A nanobody against a DUF2690 domain, one side chain at a time

How do you get a grip on a row of beta strands where threonines and charged groups are mixed in with a few greasy side chains? Covering a nonpolar group pays, but covering a polar one strips away its water, and that cost has to be repaid. This was the problem facing a nanobody, a single antibody domain, on a DUF2690 domain-containing protein from Actinomycetes.

Here was the target: MKKALPIIAAAVAGLLAPGVAHAETPPGCASAQQIGSTAYVKMGGQTAASVKQFAGCGTNWGYVFVWADWAAKYDLFHVTAAVTTDDGTNHGKVIGRVDQREVWSKATATIASCTRALGVVSLGEDGWSAYSSRRC

And here was the starting binder: EVQLLESGGGEVQPGGSLRLSCAASGFTFSKNLMSWYRQAPGKQREWVSVIFVDGDTFYAESVKGRFTISRDNAKNTLYLQMSSLRAEDTAVYYCAKYSFSLPYFSFYWGQGTLVTVKP

Co-folded model of the target and the binder:
Amino acid sequence: MKKALPIIAAAVAGLLAPGVAHAETPPGCASAQQIGSTAYVKMGGQTAASVKQFAGCGTNWGYVFVWADWAAKYDLFHVTAAVTTDDGTNHGKVIGRVDQREVWSKATATIASCTRALGVVSLGEDGWSAYSSRRC
Amino acid sequence: EVQLLESGGGEVQPGGSLRLSCAASGFTFSKNLMSWYRQAPGKQREWVSVIFVDGDTFYAESVKGRFTISRDNAKNTLYLQMSSLRAEDTAVYYCAKYSFSLPYFSFYWGQGTLVTVKP
Repeated sequence: MKKALPIIAAAVAGLLAPGVAHAETPPGCASAQQIGSTAYVKMGGQTAASVKQFAGCGTNWGYVFVWADWAAKYDLFHVTAAVTTDDGTNHGKVIGRVDQREVWSKATATIASCTRALGVVSLGEDGWSAYSSRRC
Repeated sequence: EVQLLESGGGEVQPGGSLRLSCAASGFTFSKNLMSWYRQAPGKQREWVSVIFVDGDTFYAESVKGRFTISRDNAKNTLYLQMSSLRAEDTAVYYCAKYSFSLPYFSFYWGQGTLVTVKP
């Protein structure tokens, strides 16, 4: 029998997984896609995190991802993700574990509303925030 | 410390106008979403209007077209221009900002300013 089958099996664990963009898929909804534009949490002149809104499976999510360069310099931070409606109400708020760099909000039943993602990076008593673009 | 000081309330006839102000301190005003809320006697506090950092504004349906929210980032001041006032607009009006300080998130509120629209 030819050796092609073992090579095919090895390729399944290959470079595509590390080379695929960071897997930005909310828990429980593989079909969710980013809506609107990415915003950035700024700490003075530094960017701490990206903030994105996702929609899919009849729901919305906020998503926050702390940048590696920032996380290399700062420790003991917390990240908050939420979905914000036009009245300023924050839905589906999740505060990540200490030093957790990737945080999804809870799924929110806000697909029929106009929404933004809220991202917050907290360090000690300080917090910096950003809102993604508004989408309806 | 965060301070929000509302002013500009008073008595007015139906159809009249008032301009509310909220002087803010203790935080970076220009980087914060700011809101107006109101509470009529015997009712729960209700949302009136919001202005986002990017300048987008939104209104409760009951005030749309009659109230205008604005801000002056140089003076750290939030405004609510109220026109075509009605009896049902009688309430204490509150300036609010969202708190991002751990361990919990909540609105900070001013002391409020009373608006009375005479019957």

I'll number each chain sequentially, without an antibody scheme, and call the binder's three recognition loops CDR1, CDR2 and CDR3. Nothing was measured in a lab; structures and outcomes alike were computed. Each step made one substitution in the current lead, meaning the best binder up to that point.

The first step was F58H, in CDR2, where the phenylalanine lay against the target's D86 and R134. Judged against the current lead, the variant's predicted hold was looser, and it was dropped. The histidine variant could not be placed reliably on the target, so I have no new contacts to offer. Histidine is flat too, but smaller and more polar, and perhaps covered those side chains less well.

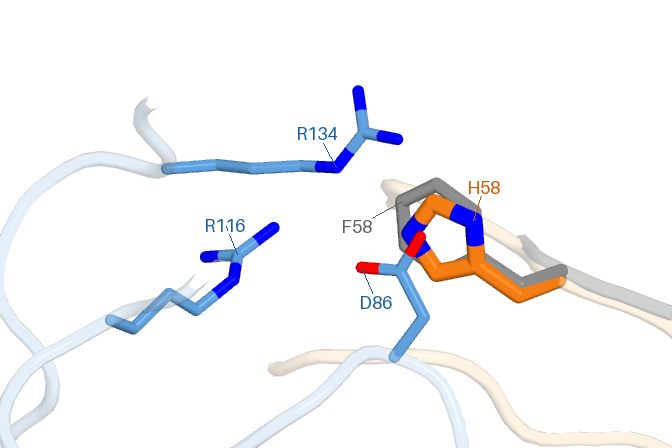
F58H near target D86, R116 and R134, with the old side chain in gray, the new one in orange and the target's residues in blue. The close-ups each come from a single predicted structure, whose polar contacts are dashed; a bond that most other predictions lack is treated as absent in the text.

F58D replaced the same ring, beside target D86 and R134, with a short acid. Predicted affinity was severely compromised, so F58 stayed. No trustworthy arrangement of the complex emerged. You might expect aspartate to pair with the arginine, but it offered no flat ring and may have been repelled by the target's own aspartate.

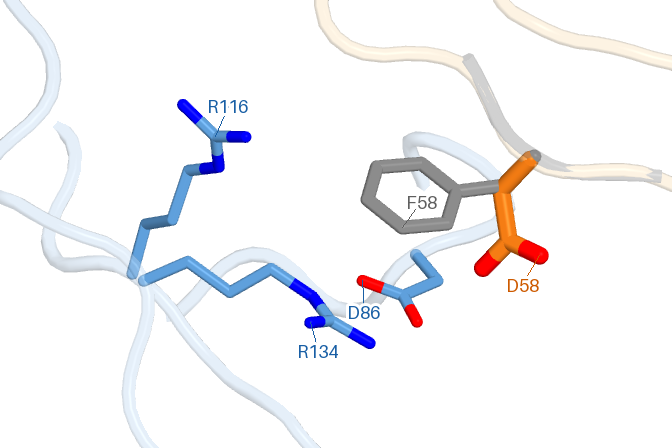
F58D, laid onto the earlier design's pose, with target D86, R116 and R134.

Next came F52I, also in CDR2, at a phenylalanine that rested on target T84, R116 and Y131. This variant was predicted to bind far less strongly than the current lead and was set aside. Its position on the target was uncertain. Since isoleucine is also hydrophobic, I'd infer that the reach or shape of the ring mattered beyond its greasiness.

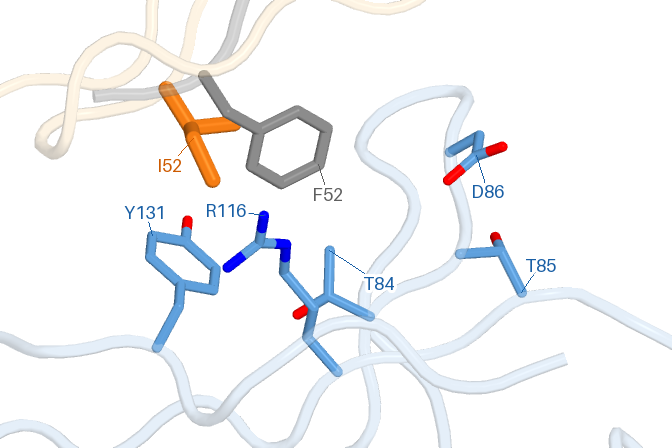
F52I among target T84, T85, D86, R116 and Y131.

F58W put a larger aromatic side chain where the binder met target D86 and R134. So, tryptophan versus the current lead: the variant bound much more weakly in the prediction, and was discarded. It gave no dependable contacts to inspect, but the fused rings may simply have been too bulky for the space.

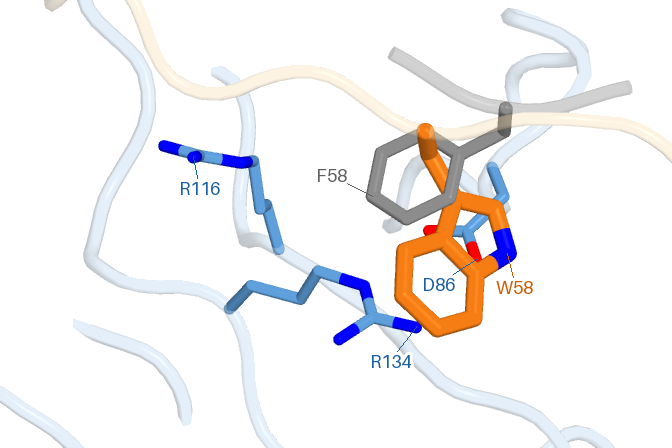
F58W beside target D86, R116 and R134.

Over in CDR3, F105E changed a phenylalanine that leaned on target T80 and K93. Honestly, the modelled mutant looked like a long step backward, and F105 was retained. Glutamate can form a salt bridge with lysine, but the complex was too uncertain to show one. Probably the ring had been covering the threonine's methyl group and the lysine's hydrocarbon stem, a job for which a carboxylate is poorly suited.

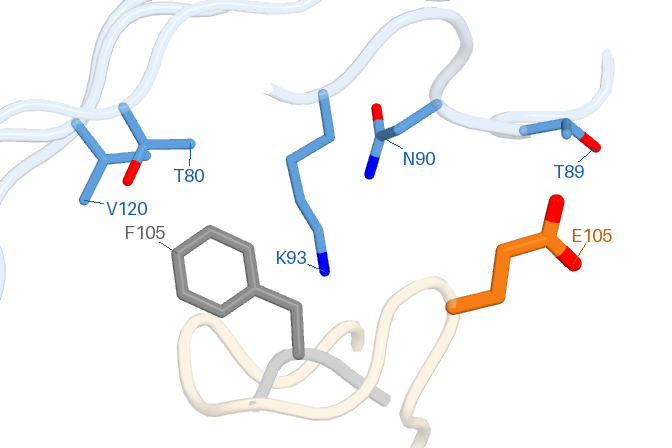
F105E, superimposed on the earlier design's pose, with target T80, T89, N90, K93 and V120.

In the same loop, L102I moved the branch point of a side chain that touched target H78, I95 and S122. With that substitution, predicted binding stayed about where it was, and the lead kept its leucine. Isoleucine reached the same target residues, which suggested that this spot could accommodate either shape.

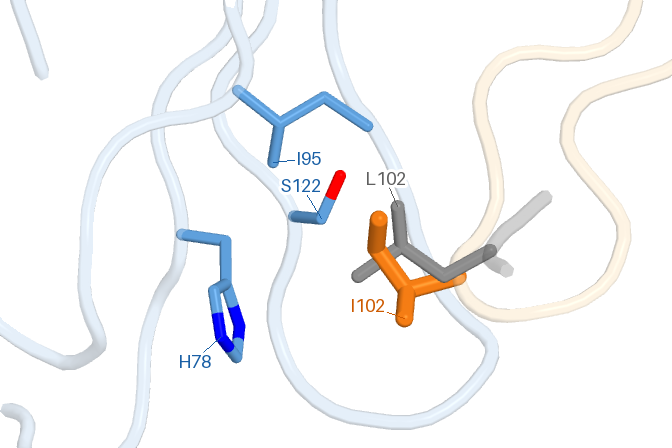
L102I with target H78, I95 and S122.

F100D, still in CDR3, exchanged a ring lying across target L118, V120 and S129 for aspartate. Compared with the current lead, the variant had a far looser computed grip, and it went no further. Where it sat could not be established. Leucine and valine offer a charge nothing in return for its lost water, so the likely trouble was an acid facing a nonpolar patch.

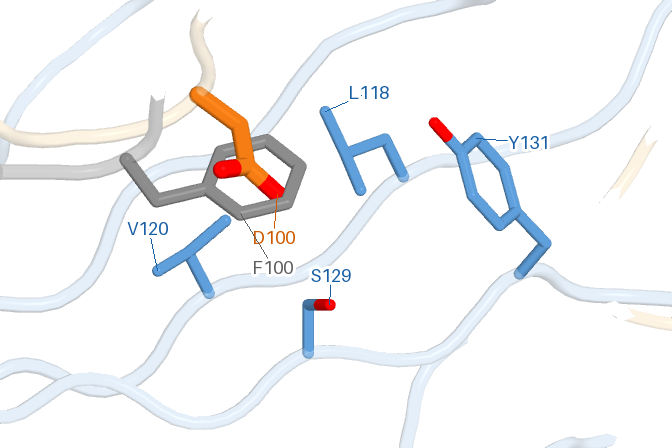
F100D with target L118, V120, S129 and Y131.

F58E brought a longer acid to the phenylalanine's place against target D86 and R134. Expected affinity was badly compromised, and the lead stood. Again there was no reliable picture of the complex. The extra reach over aspartate apparently made up for neither the missing ring nor the nearby negative charge.

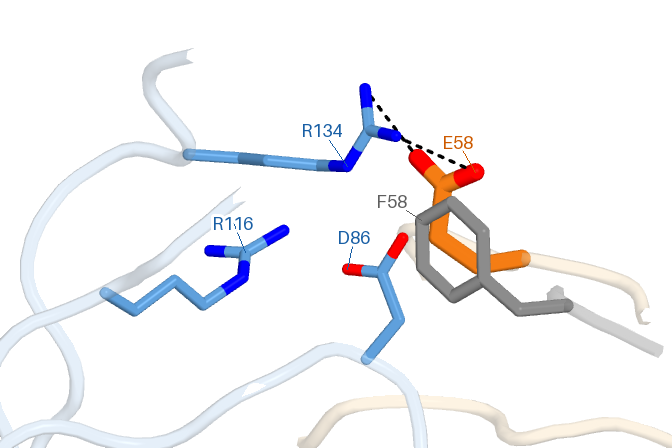
F58E next to target D86, R116 and R134.

Then came V53H, at a CDR2 valine that had no consistent contact with the target. The variant was predicted to bind more strongly than the current lead, and it took over that role. The histidine settled against target Y131. Elsewhere, binder L33 also gained contact with Y131, and binder F105 with target V120. A plausible reading was that the ring reached a tyrosine that valine could not, and helped seat the neighbouring loops.

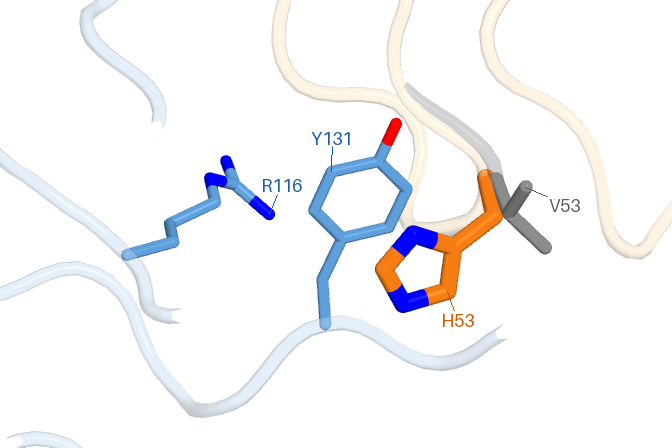
V53H with target R116 and Y131.

With H53 in place, S99D altered a CDR3 serine that made no lasting contact with the target. So, this variant versus the current lead: they were predicted to bind about the same, and serine stayed. The aspartate found no steady partner either, so presumably little was gained or lost.

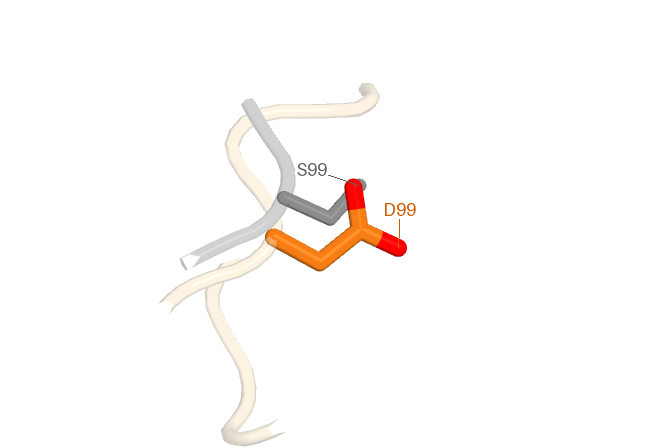
S99D, with no target residue near enough to be drawn.

V50S changed a CDR2 valine that sat against target D87. Frankly, in the prediction this mutant looked like a major setback, and V50 was kept. Serine could in principle hydrogen bond to aspartate, but no credible placement showed it doing so. The valine's nonpolar bulk may have been needed to fill the space against that target loop.

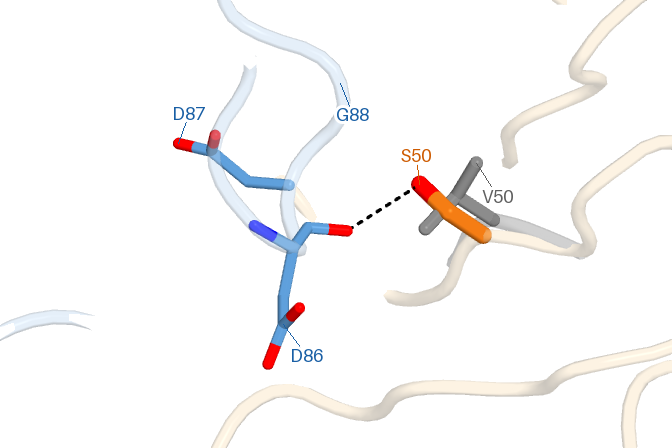
V50S by target D86, D87 and G88.

F58Q swapped the ring on target D86 and R134 for a neutral amide. When that substitution was made, computed binding went down sharply, leaving the lead as it was. The variant's contacts could not be assigned. Because glutamine has no charge, repulsion alone seemed unable to explain the results at this position, and loss of the ring's fit was the likelier common cause.

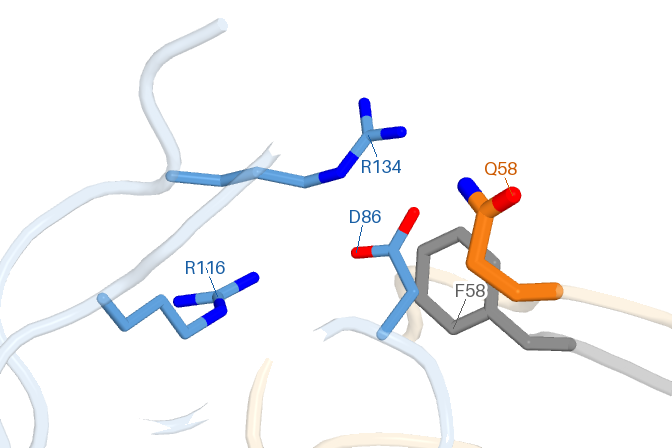
F58Q alongside target D86, R116 and R134.

Y98D replaced a CDR3 tyrosine that only grazed target G88, T89 and N90. Set against the current lead, the variant's modelled hold was firmer, so D98 was carried forward with H53. The aspartate formed a hydrogen bond to target N90. An asparagine's amide is a good donor for a carboxylate, and that directed bond was probably worth more than a large ring that was hardly in use.

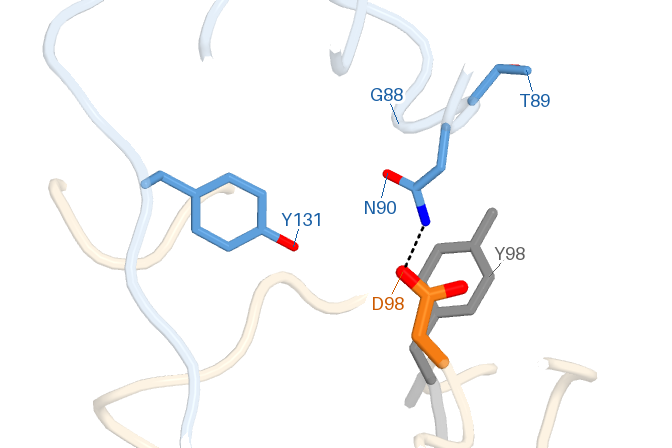
Y98D with target G88, T89, N90 and Y131.

F58P put proline in place of the phenylalanine covering target D86 and R134. Predicted affinity was heavily compromised, and the substitution was not kept. The complex was too poorly defined to read. Proline lacks both the aromatic face and a backbone NH, so it may have distorted the binder's chain as well as losing the contact.

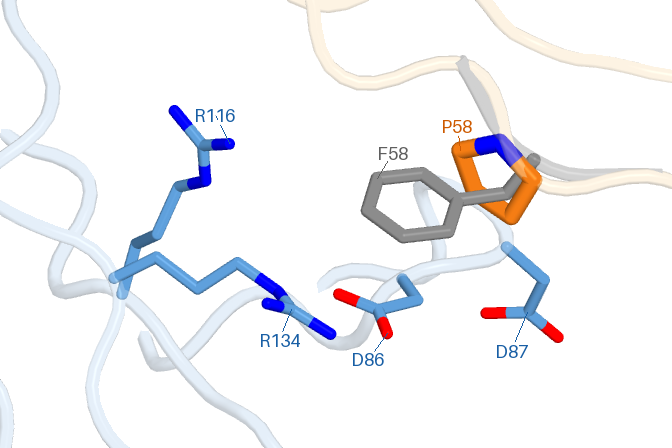
F58P, overlaid on the earlier design's pose, with target D86, D87, R116 and R134.

F52L changed a ring that by now touched target T84, D86, R116 and Y131. The variant was expected to bind much less strongly than the current lead, so F52 remained. Like the isoleucine variant, it had no well-defined position on the target. With two differently branched aliphatic side chains faring alike, a need for the broad, flat ring seemed more likely.

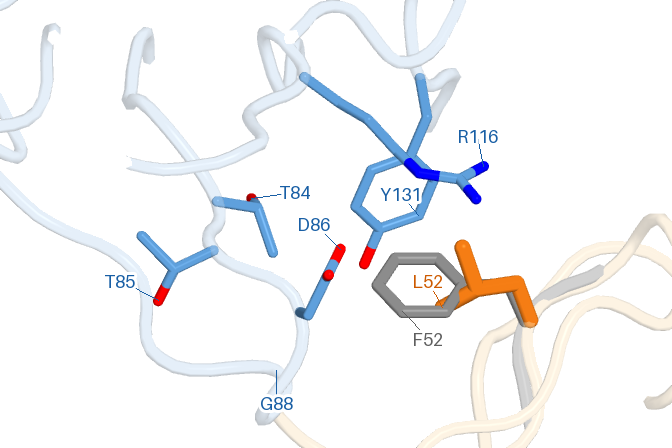
F52L, placed on the earlier design's pose, with target T84, T85, D86, G88, R116 and Y131.

S99D then came up again, now in the lead carrying both H53 and D98, where the serine still lacked a stable target contact. So, the variant versus the current lead: it was predicted to bind tighter, and it became the new lead. D99 made a hydrogen bond with target K93 that involved the backbone. Further backbone hydrogen bonds appeared between binder L102 and target K93 and between binder K31 and target S129, and binder F105 came against target G88. In exchange, binder F52 let go of target Y131, and binder L102 left target H78 and I95.

Why would the same substitution behave differently? The only sequence difference was the neighbouring D98, so I'd infer that the adjacent aspartates together favored a different seating of CDR3. The contacts did not reveal which of the shifts mattered most.

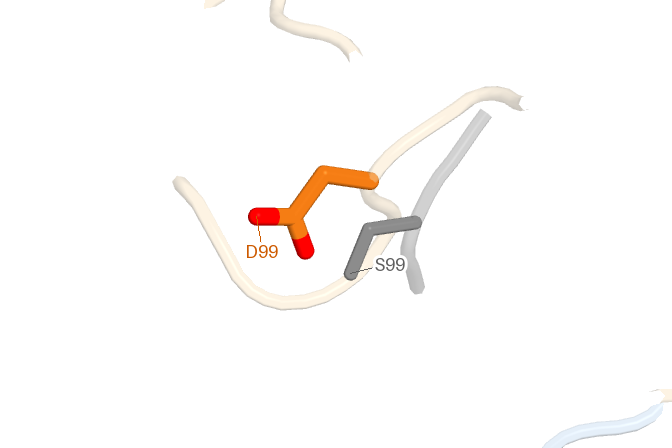
S99D in close-up, with no target residue within drawing range.

That design, carrying V53H, Y98D and S99D, was the best overall. Its predicted binding ranked far above that of the start, and its interface was modelled with confidence.

Its sequence was: EVQLLESGGGEVQPGGSLRLSCAASGFTFSKNLMSWYRQAPGKQREWVSVIFHDGDTFYAESVKGRFTISRDNAKNTLYLQMSSLRAEDTAVYYCAKDDFSLPYFSFYWGQGTLVTVKP

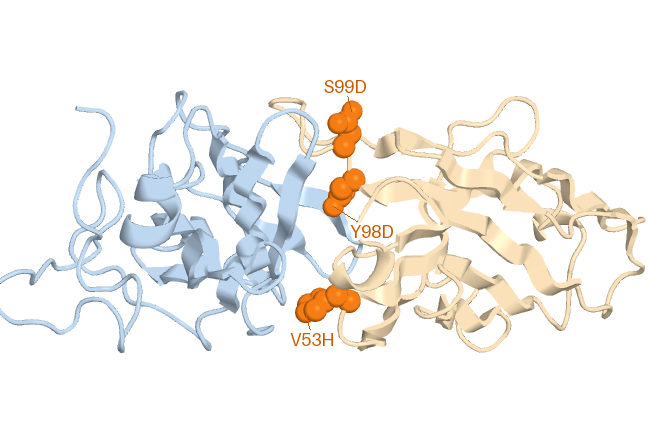
The whole final complex, with the target in pale blue, the binder in pale orange and the side chains changed by V53H, Y98D and S99D as orange spheres.

So what did this target want from a binder? Above all, the predictions favored keeping four binder phenylalanines: F52 on target T84, D86 and R116; F58 on target D86 and R134; F100 on the target's L118 and V120 patch; and F105, which ended up along target G88, T89 and N90. They also favored nonpolar bulk at binder V50, against target D87. Binder W47 touched D87 too, and binder D54 and D56 formed salt bridges with target R116, though these positions were never varied.

Where the binder had made little contact, the predictions favored polar side chains: histidine at 53 against target Y131, aspartate at 98 for target N90, and aspartate at 99 near target K93, which helped only once D98 was present. Binder position 102 accepted leucine or isoleucine in the starting design.

What they disfavored was trading a well-seated ring for an acid, even beside a lysine or arginine, along with serine at 50, leucine or isoleucine at 52, and every replacement tried at 58, other aromatics included. The best predicted binder kept its snug nonpolar contacts, even those against charged residues, and added polar groups where the old side chains had been doing little at the interface.